Mutational analysis of a minibinder against a Tissierella cAMP-binding domain

A binder at this site must satisfy exposed backbone groups, cover scattered hydrophobic side chains and accommodate several glutamates, all across a surface made mostly of strands and loops. The target is a Tissierella cAMP-binding domain of the kind found in CRP or in the regulatory subunits of cAMP-dependent protein kinases, and the binder has 91 residues. All structures and binding effects described here are computed predictions, not measurements.

Target sequence: MIQLDNFKSWRNISKETKEKFLKNSTYMEYTKGTVIYLESEQNPLIYLISSGYIVLSKTSIEGKEKYLYYLSTGDFINQCAIDGKLTATTAKVVSDASLISIDKDILLKLMKEDFELNLLILTSLTHIIRRSQRQILNLGIYNTSQRIASRLWKLSRDYGKKIDDYTLIDAPINQTDLSNMVGASRETVNRFLKELENKGIVILKGHSIIIIDRDRLLDYIN

Starting binder sequence: MKKIKRAFRRSLKTLKRLIKERLKRPRGRIGGELRPVKVDLEQLRPLVETVYRQHRRRVREDPEGTEEDLEELRREFEEMMEEVRELVRRQ

Structure prediction before any mutation:
Amino acid sequence: MIQLDNFKSWRNISKETKEKFLKNSTYMEYTKGTVIYLESEQNPLIYLISSGYIVLSKTSIEGKEKYLYYLSTGDFINQCAIDGKLTATTAKVVSDASLISIDKDILLKLMKEDFELNLLILTSLTHIIRRSQRQILNLGIYNTSQRIASRLWKLSRDYGKKIDDYTLIDAPINQTDLSNMVGASRETVNRFLKELENKGIVILKGHSIIIIDRDRLLDYIN
Amino acid sequence: MKKIKRAFRRSLKTLKRLIKERLKRPRGRIGGELRPVKVDLEQLRPLVETVYRQHRRRVREDPEGTEEDLEELRREFEEMMEEVRELVRRQ
């Protein structure tokens, strides 16, 4: 059952507003490998991720898909629908996921009635803006090894799970996904990951990456 | 000109793959029961139109672009729209 109280960002939202949100929402289930919405789609729904992992992407005029952000429980997607324009990105399901969808006009009405909900949505947008600005800087300054190391460090920060003294990146992110994120060939990414493993900084186990020493990983960035 | 046509065909190929992934049957709770949620053709039409218009503009701006080149793009766009219509019908 859907429990908005389980999301930290919703704890300051009144019980009345939470009930109105859920009453006007549709629970959605998606399997791995499906697409929630496509870039340039007419889609007035805004989604809250209840479980699972979603990646946002865009496709270049040359037909190449570029991954932008991984999002998970508690994150919103398609907030841009508020402006009434076509969707800005594709949203792909990278692990079985459940989401709560609500029509943008209904959400806007609830936001008008409860300023805390308004702040919740605005904060979700400011987080995306900050992530985008950091990515713009990284593309202009870092070499490929630095970008790979930076991405791993941030993934361990944002999705890391402590296992003894190590940090497991608890997201379904493989070497191909990493290649798409940093804009490097899979061969280049694999080669650098093996270098890190040989130095004892990471452990590569199947598709999983375990960070043994986050401080030494950070040294590659600086 | 060959680069523009190649990019258009690659974009349509990528879009077709993504549309197929979009049309895999998502399930929504309707009336208390999880059921497949269908995608309307009108939700998808702007995707194909956007790709077509972008490349049509490139051909028009290319000094070597001809009316035959524009007609070829239009034909491929219409074929893609028919394919999308069939995919939506079969969902």

In the starting model, the binder's first helix runs from target Ile61–Gly63 to target Val35–Leu38. A short binder strand pairs with target Tyr27 and Glu29, and the second helix lies against target Ser40–Gln42 and Ile61. Each mutant is built on the running best, initially this design.

The R17L+Q43M mutant is predicted to underperform the running best. Binder Leu17 gives up the arginine's salt bridge to target Glu65, although it also removes a positive charge near target Lys92. Binder Met43 rests against target Glu41 without the glutamine's hydrogen bonds to Glu41 and the Gln42 backbone. The lost polar contacts probably outweigh any relief from repulsion.

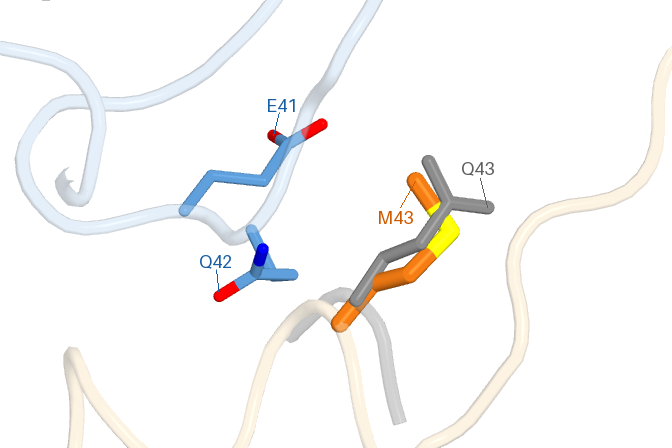
Q43M beside target Glu41 and Gln42, with the old side chain in gray, the new one in orange and target residues in blue. The close-ups each come from a single predicted structure, whose polar contacts are dashed; the discussion ignores those that don't recur across predictions.

For E21P+L47F, modelled binding is about level with the running best. Binder Pro21 keeps the backbone hydrogen bond to target Val35 but loses the salt bridge to target Lys92. Binder Phe47 still covers target Leu38 and gains a backbone bond to Ser40. Both positions appear tolerant, unless their effects cancel.

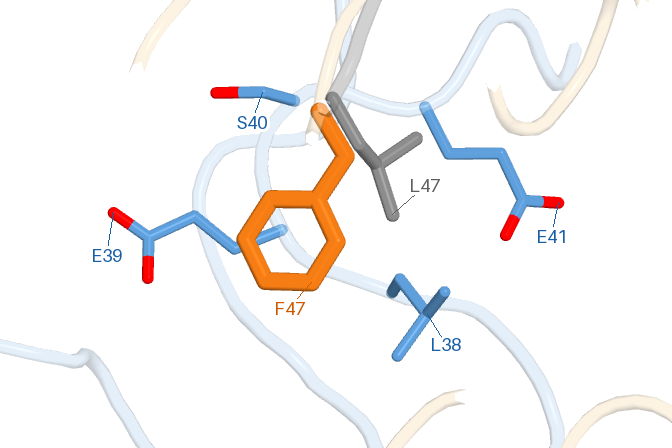
L47F with target Leu38, Glu39, Ser40 and Glu41.

With L44Y+L47M, predicted affinity is roughly maintained. Binder Tyr44 meets target Leu38, which the leucine only grazed, while binder Met47 retains Leu38 and Glu41 but leaves Ser40. The added bulk brings no evident net benefit.

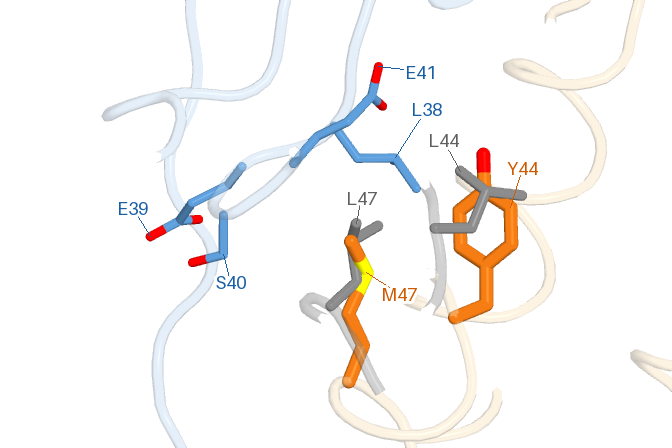
L44Y and L47M near target Leu38 through Glu41.

L18V+R22Y is predicted to fall far below the running best. Binder Val18 keeps target Leu38 and adds Val35. Binder Tyr22 covers target Val35 through Leu38 as the arginine did, but forms neither its hydrogen bond to the Ile36 backbone nor its salt bridge to Glu41. Losing these polar anchors is a likely cause, though the valine may contribute.

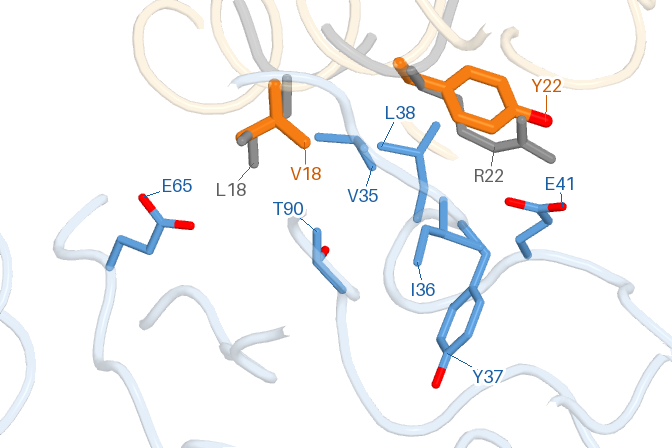
L18V and R22Y with target Val35 through Leu38, Glu41 and Glu65.

For L34K, computed binding shows a gain over the running best. The binder's loop leucine lay against target Tyr27 and Glu29, whereas the lysine has no stable partner. Binder Arg27 gains a salt bridge to target Glu29, binder Arg29 leaves target Tyr27, and binder Leu18 shifts from target Leu38 to Lys92. The benefit therefore seems indirect, perhaps because lysine suits a solvent-facing position and lets the strand resettle. L34K is carried forward.

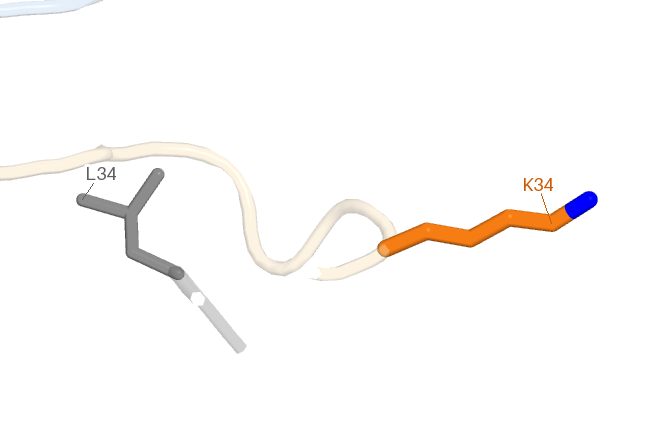
L34K, with the old binder superimposed on the new pose and no target residue near enough to draw.

R29Y leaves predicted affinity about unchanged. The binder's arginine touched target Met28, and the tyrosine meets target Tyr27 instead, apparently an even exchange.

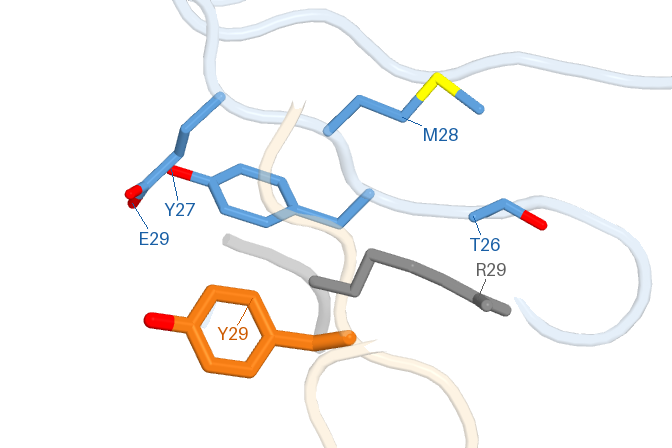
R29Y alongside target Thr26 through Glu29.

T50H is expected to perform like the running best. Neither side chain at this position in the binder's second helix contacts the target consistently. The salt bridge from binder Arg27 to target Glu29 disappears without evident cost.

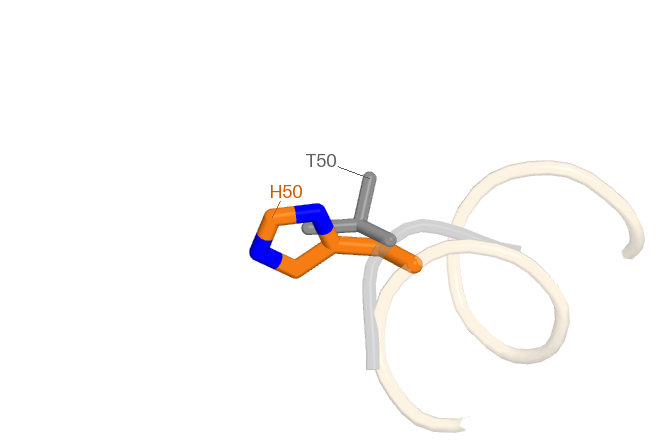
T50H, with no target residue close enough to draw.

Combined as R29Y+T50H, the two mutations give parity in modelled binding. Binder Tyr29 only brushes target Thr26 through Met28, and binder His50 has no steady partner, so neither adds a firm contact.

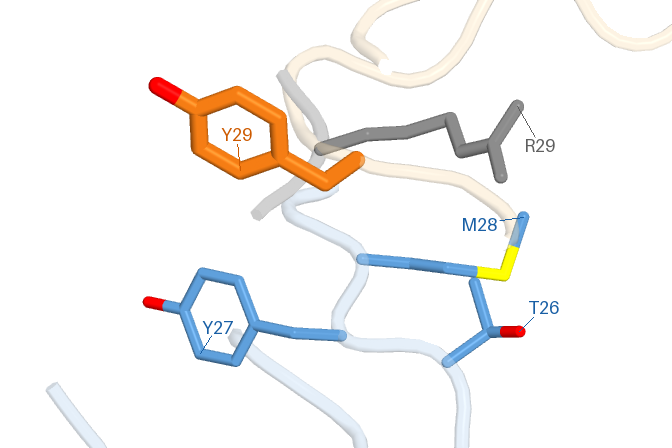
R29Y near target Thr26, Tyr27 and Met28.

With E21Y+L47F, computed affinity stays much the same. Binder Tyr21 reaches target Gly33 and keeps the backbone bond to Val35, while binder Phe47 adds target Glu39 to Leu38 and Ser40. At position 21, the main chain may matter more than the side chain.

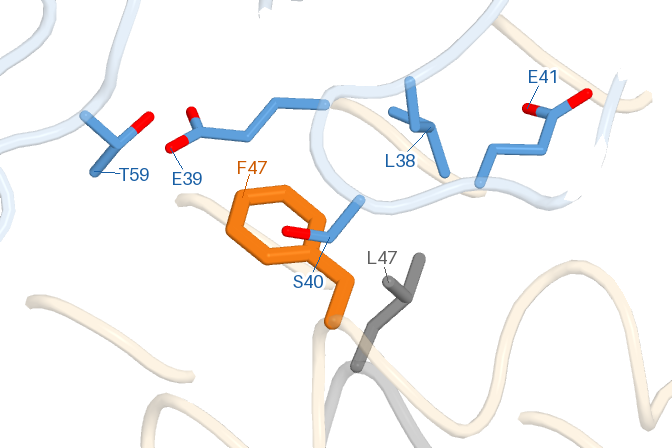
L47F with target Leu38 through Glu41 and Thr59.

R10Y underperforms the running best in the prediction. Binder Tyr10 still lies against target Gly63 but lacks the arginine's hydrogen bond to the Glu62 backbone, and binder Arg17 loses its salt bridge to target Glu65. A flexible, positively charged donor probably suits this acidic loop better than an aromatic ring.

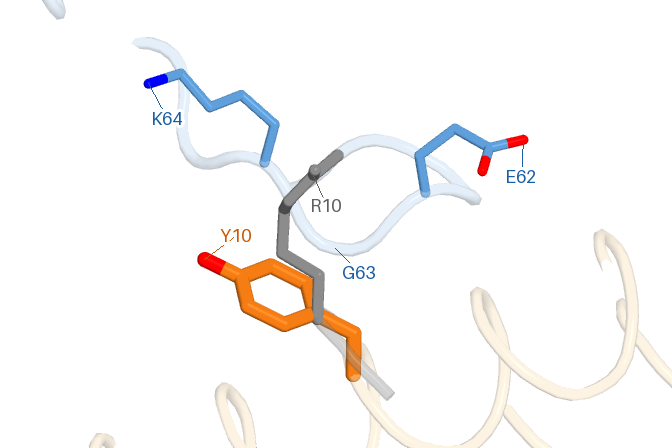
R10Y beside target Glu62, Gly63 and Lys64.

For A7V+T14S+G28Y, the predicted result is a loss relative to the running best. Binder Val7 and Tyr28 preserve the earlier contacts with target Glu62 and the Glu29 backbone, respectively. Binder Ser14 drops the threonine's hydrogen bond to the target Gly63 backbone, and binder Arg10 and Ser11 also lose bonds to that loop. A loosened first helix could explain the result, but no single mutation can be blamed.

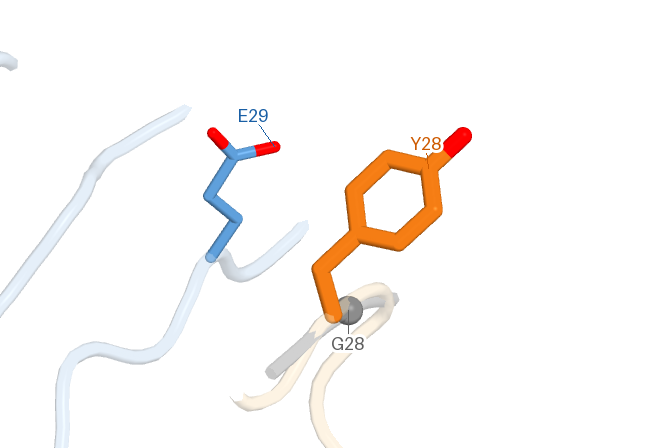
G28Y next to target Glu29.

L18Y+E21V+E33Q lowers predicted affinity sharply. Binder Tyr18 trades target Lys92 for Leu38 and a hydrogen bond to Glu65. Binder Val21 loses the backbone bond to target Val35, and binder Gln33, like the glutamate, has no steady partner. Binder Ala7 and Arg10 also detach from target Glu62, suggesting a displaced first helix that the new hydrogen bond cannot compensate for.

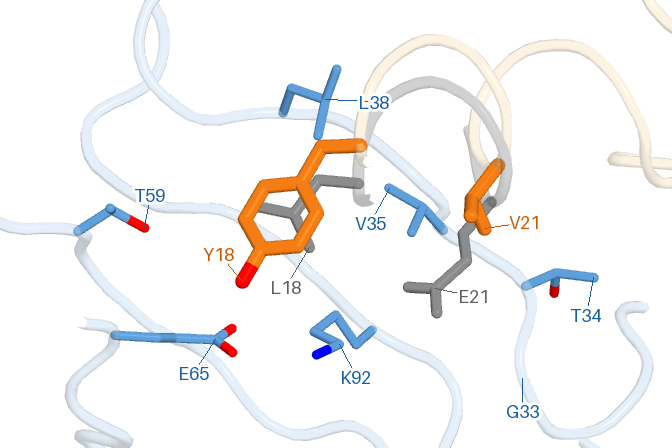
L18Y and E21V with target Thr34, Val35, Leu38, Glu65 and Lys92.

I30K+L47A is predicted to outperform the running best. Binder Lys30 gives up the isoleucine's backbone bond and side-chain contact with target Tyr27. Binder Ala47 leaves target Leu38 but gains a backbone bond to Ser40, and binder Gln43, Pro46 and Gln54 engage target Gln42, Leu86 and Ile61, respectively. The small alanine may let the second helix seat more closely, although its effect cannot be separated from the lysine's. Both mutations are kept.

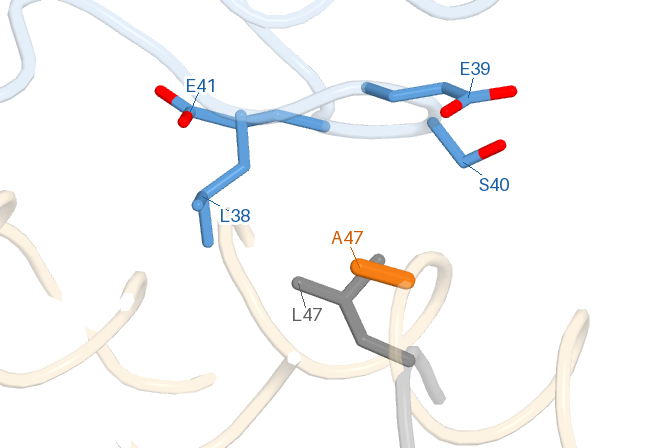
L47A facing target Leu38 through Glu41.

For E21A+R22Y+P26Y, modelled binding falls below the running best. Binder Ala21 retains the contacts with target Thr34 and Val35. Binder Tyr22 hydrogen-bonds to target Glu41, but the salt bridge and the bond to the Ile36 backbone are gone. Binder Tyr26 loses the proline's contacts with target Met28 and Tyr30. Either of the last two changes could account for the loss.

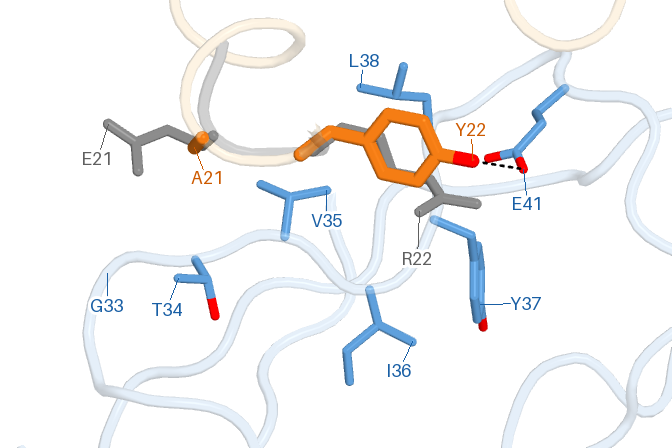
E21A and R22Y with target Gly33 through Leu38 and Glu41.

With R29Y+L44V+T50H, predicted affinity improves. Where the arginine had no steady partner, binder Tyr29 forms a backbone bond to target Tyr27 and lies against Tyr27 and Glu29. Binder Val44 and His50 turn marginal approaches into contacts with target Leu38 and Ser40, respectively. R29Y and T50H were neutral earlier, so the gain may reflect the valine, the new background containing Lys30 and Ala47, or both. All three are carried forward.

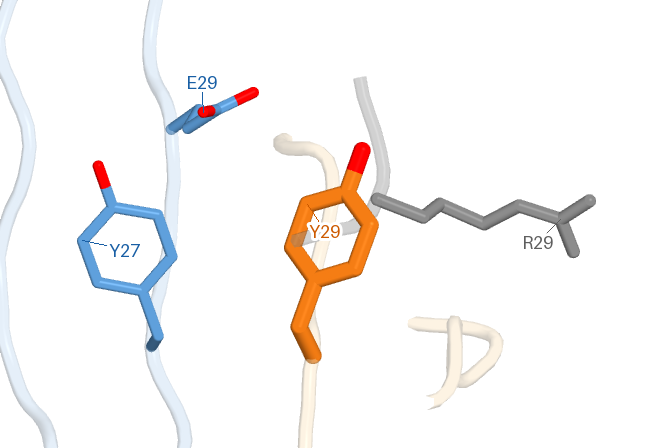
R29Y beside target Tyr27 and Glu29, with the old binder superimposed on the new pose.

K30E+Q54Y is predicted to underperform the running best. Binder Glu30 gains a backbone bond and a contact with target Tyr27, and binder Tyr54 touches target Ile61 as the glutamine did. However, binder His55 and Arg58 no longer rest against Ile61, and binder His50 leaves target Ser40. The ring may crowd the second helix, and the charge reversal may also be unfavorable.

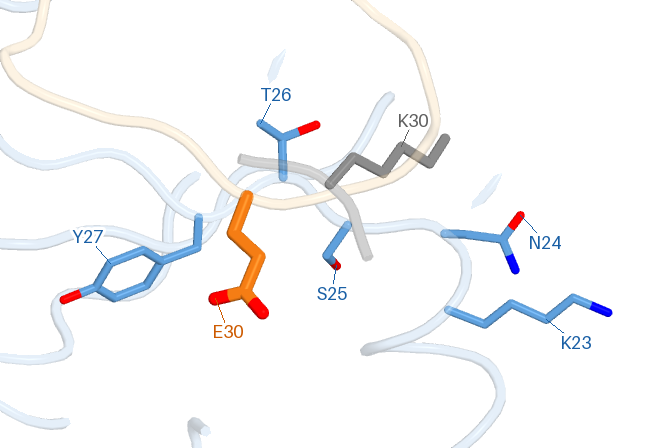
K30E near target Lys23 through Tyr27.

The best design overall carries R29Y+I30K+L34K+L44V+L47A+T50H. It is predicted to bind far better than the starting design, with a confidently modelled interface.

Final binder sequence: MKKIKRAFRRSLKTLKRLIKERLKRPRGYKGGEKRPVKVDLEQVRPAVEHVYRQHRRRVREDPEGTEEDLEELRREFEEMMEEVRELVRRQ

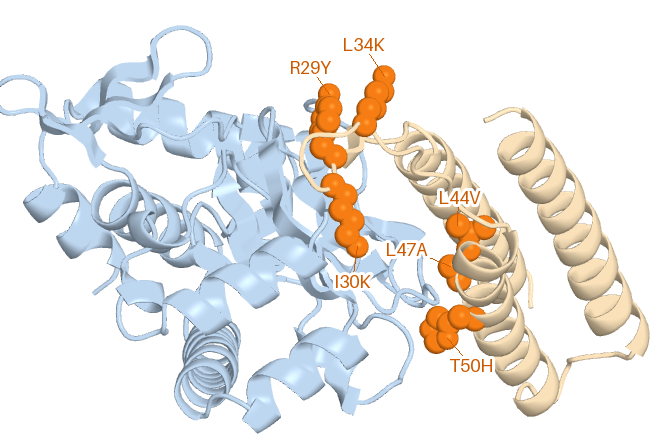
The final complex, with the target in pale blue, the binder in pale orange and the side chains that differ from the start as orange spheres.

For this target, the predictions favor a first helix that satisfies exposed backbone groups. Binder Ser11 and Thr14 supply hydroxyls to the target's Ile61–Gly63 loop, and the main chain at binder position 21 bonds to target Val35. Binder Arg22 combines a long aliphatic stem across target Val35–Leu38 with polar bonds to Ile36 and Glu41. Arginine is also preferred to tyrosine at binder position 10, although it makes no steady contact in the final model.

Along the target's Tyr27–Tyr30 strand, the favored arrangement is binder Pro26 and backbone pairing through Arg27 and Tyr29, with lysines at 30 and 34 that need no direct partner. The second helix fares best with compact Val44 and Ala47 near target Leu38 and Ser40, His50 beside Ser40, and Gln54, His55 and Arg58 around Ile61. Larger side chains at binder positions 44 and 47 bring no predicted gain. Tyrosine at binder positions 10, 18, 22, 26, 28 or 54 and hydrophobic replacement of Arg17 and Gln43 are best avoided, though only the effect at position 10 is seen in isolation.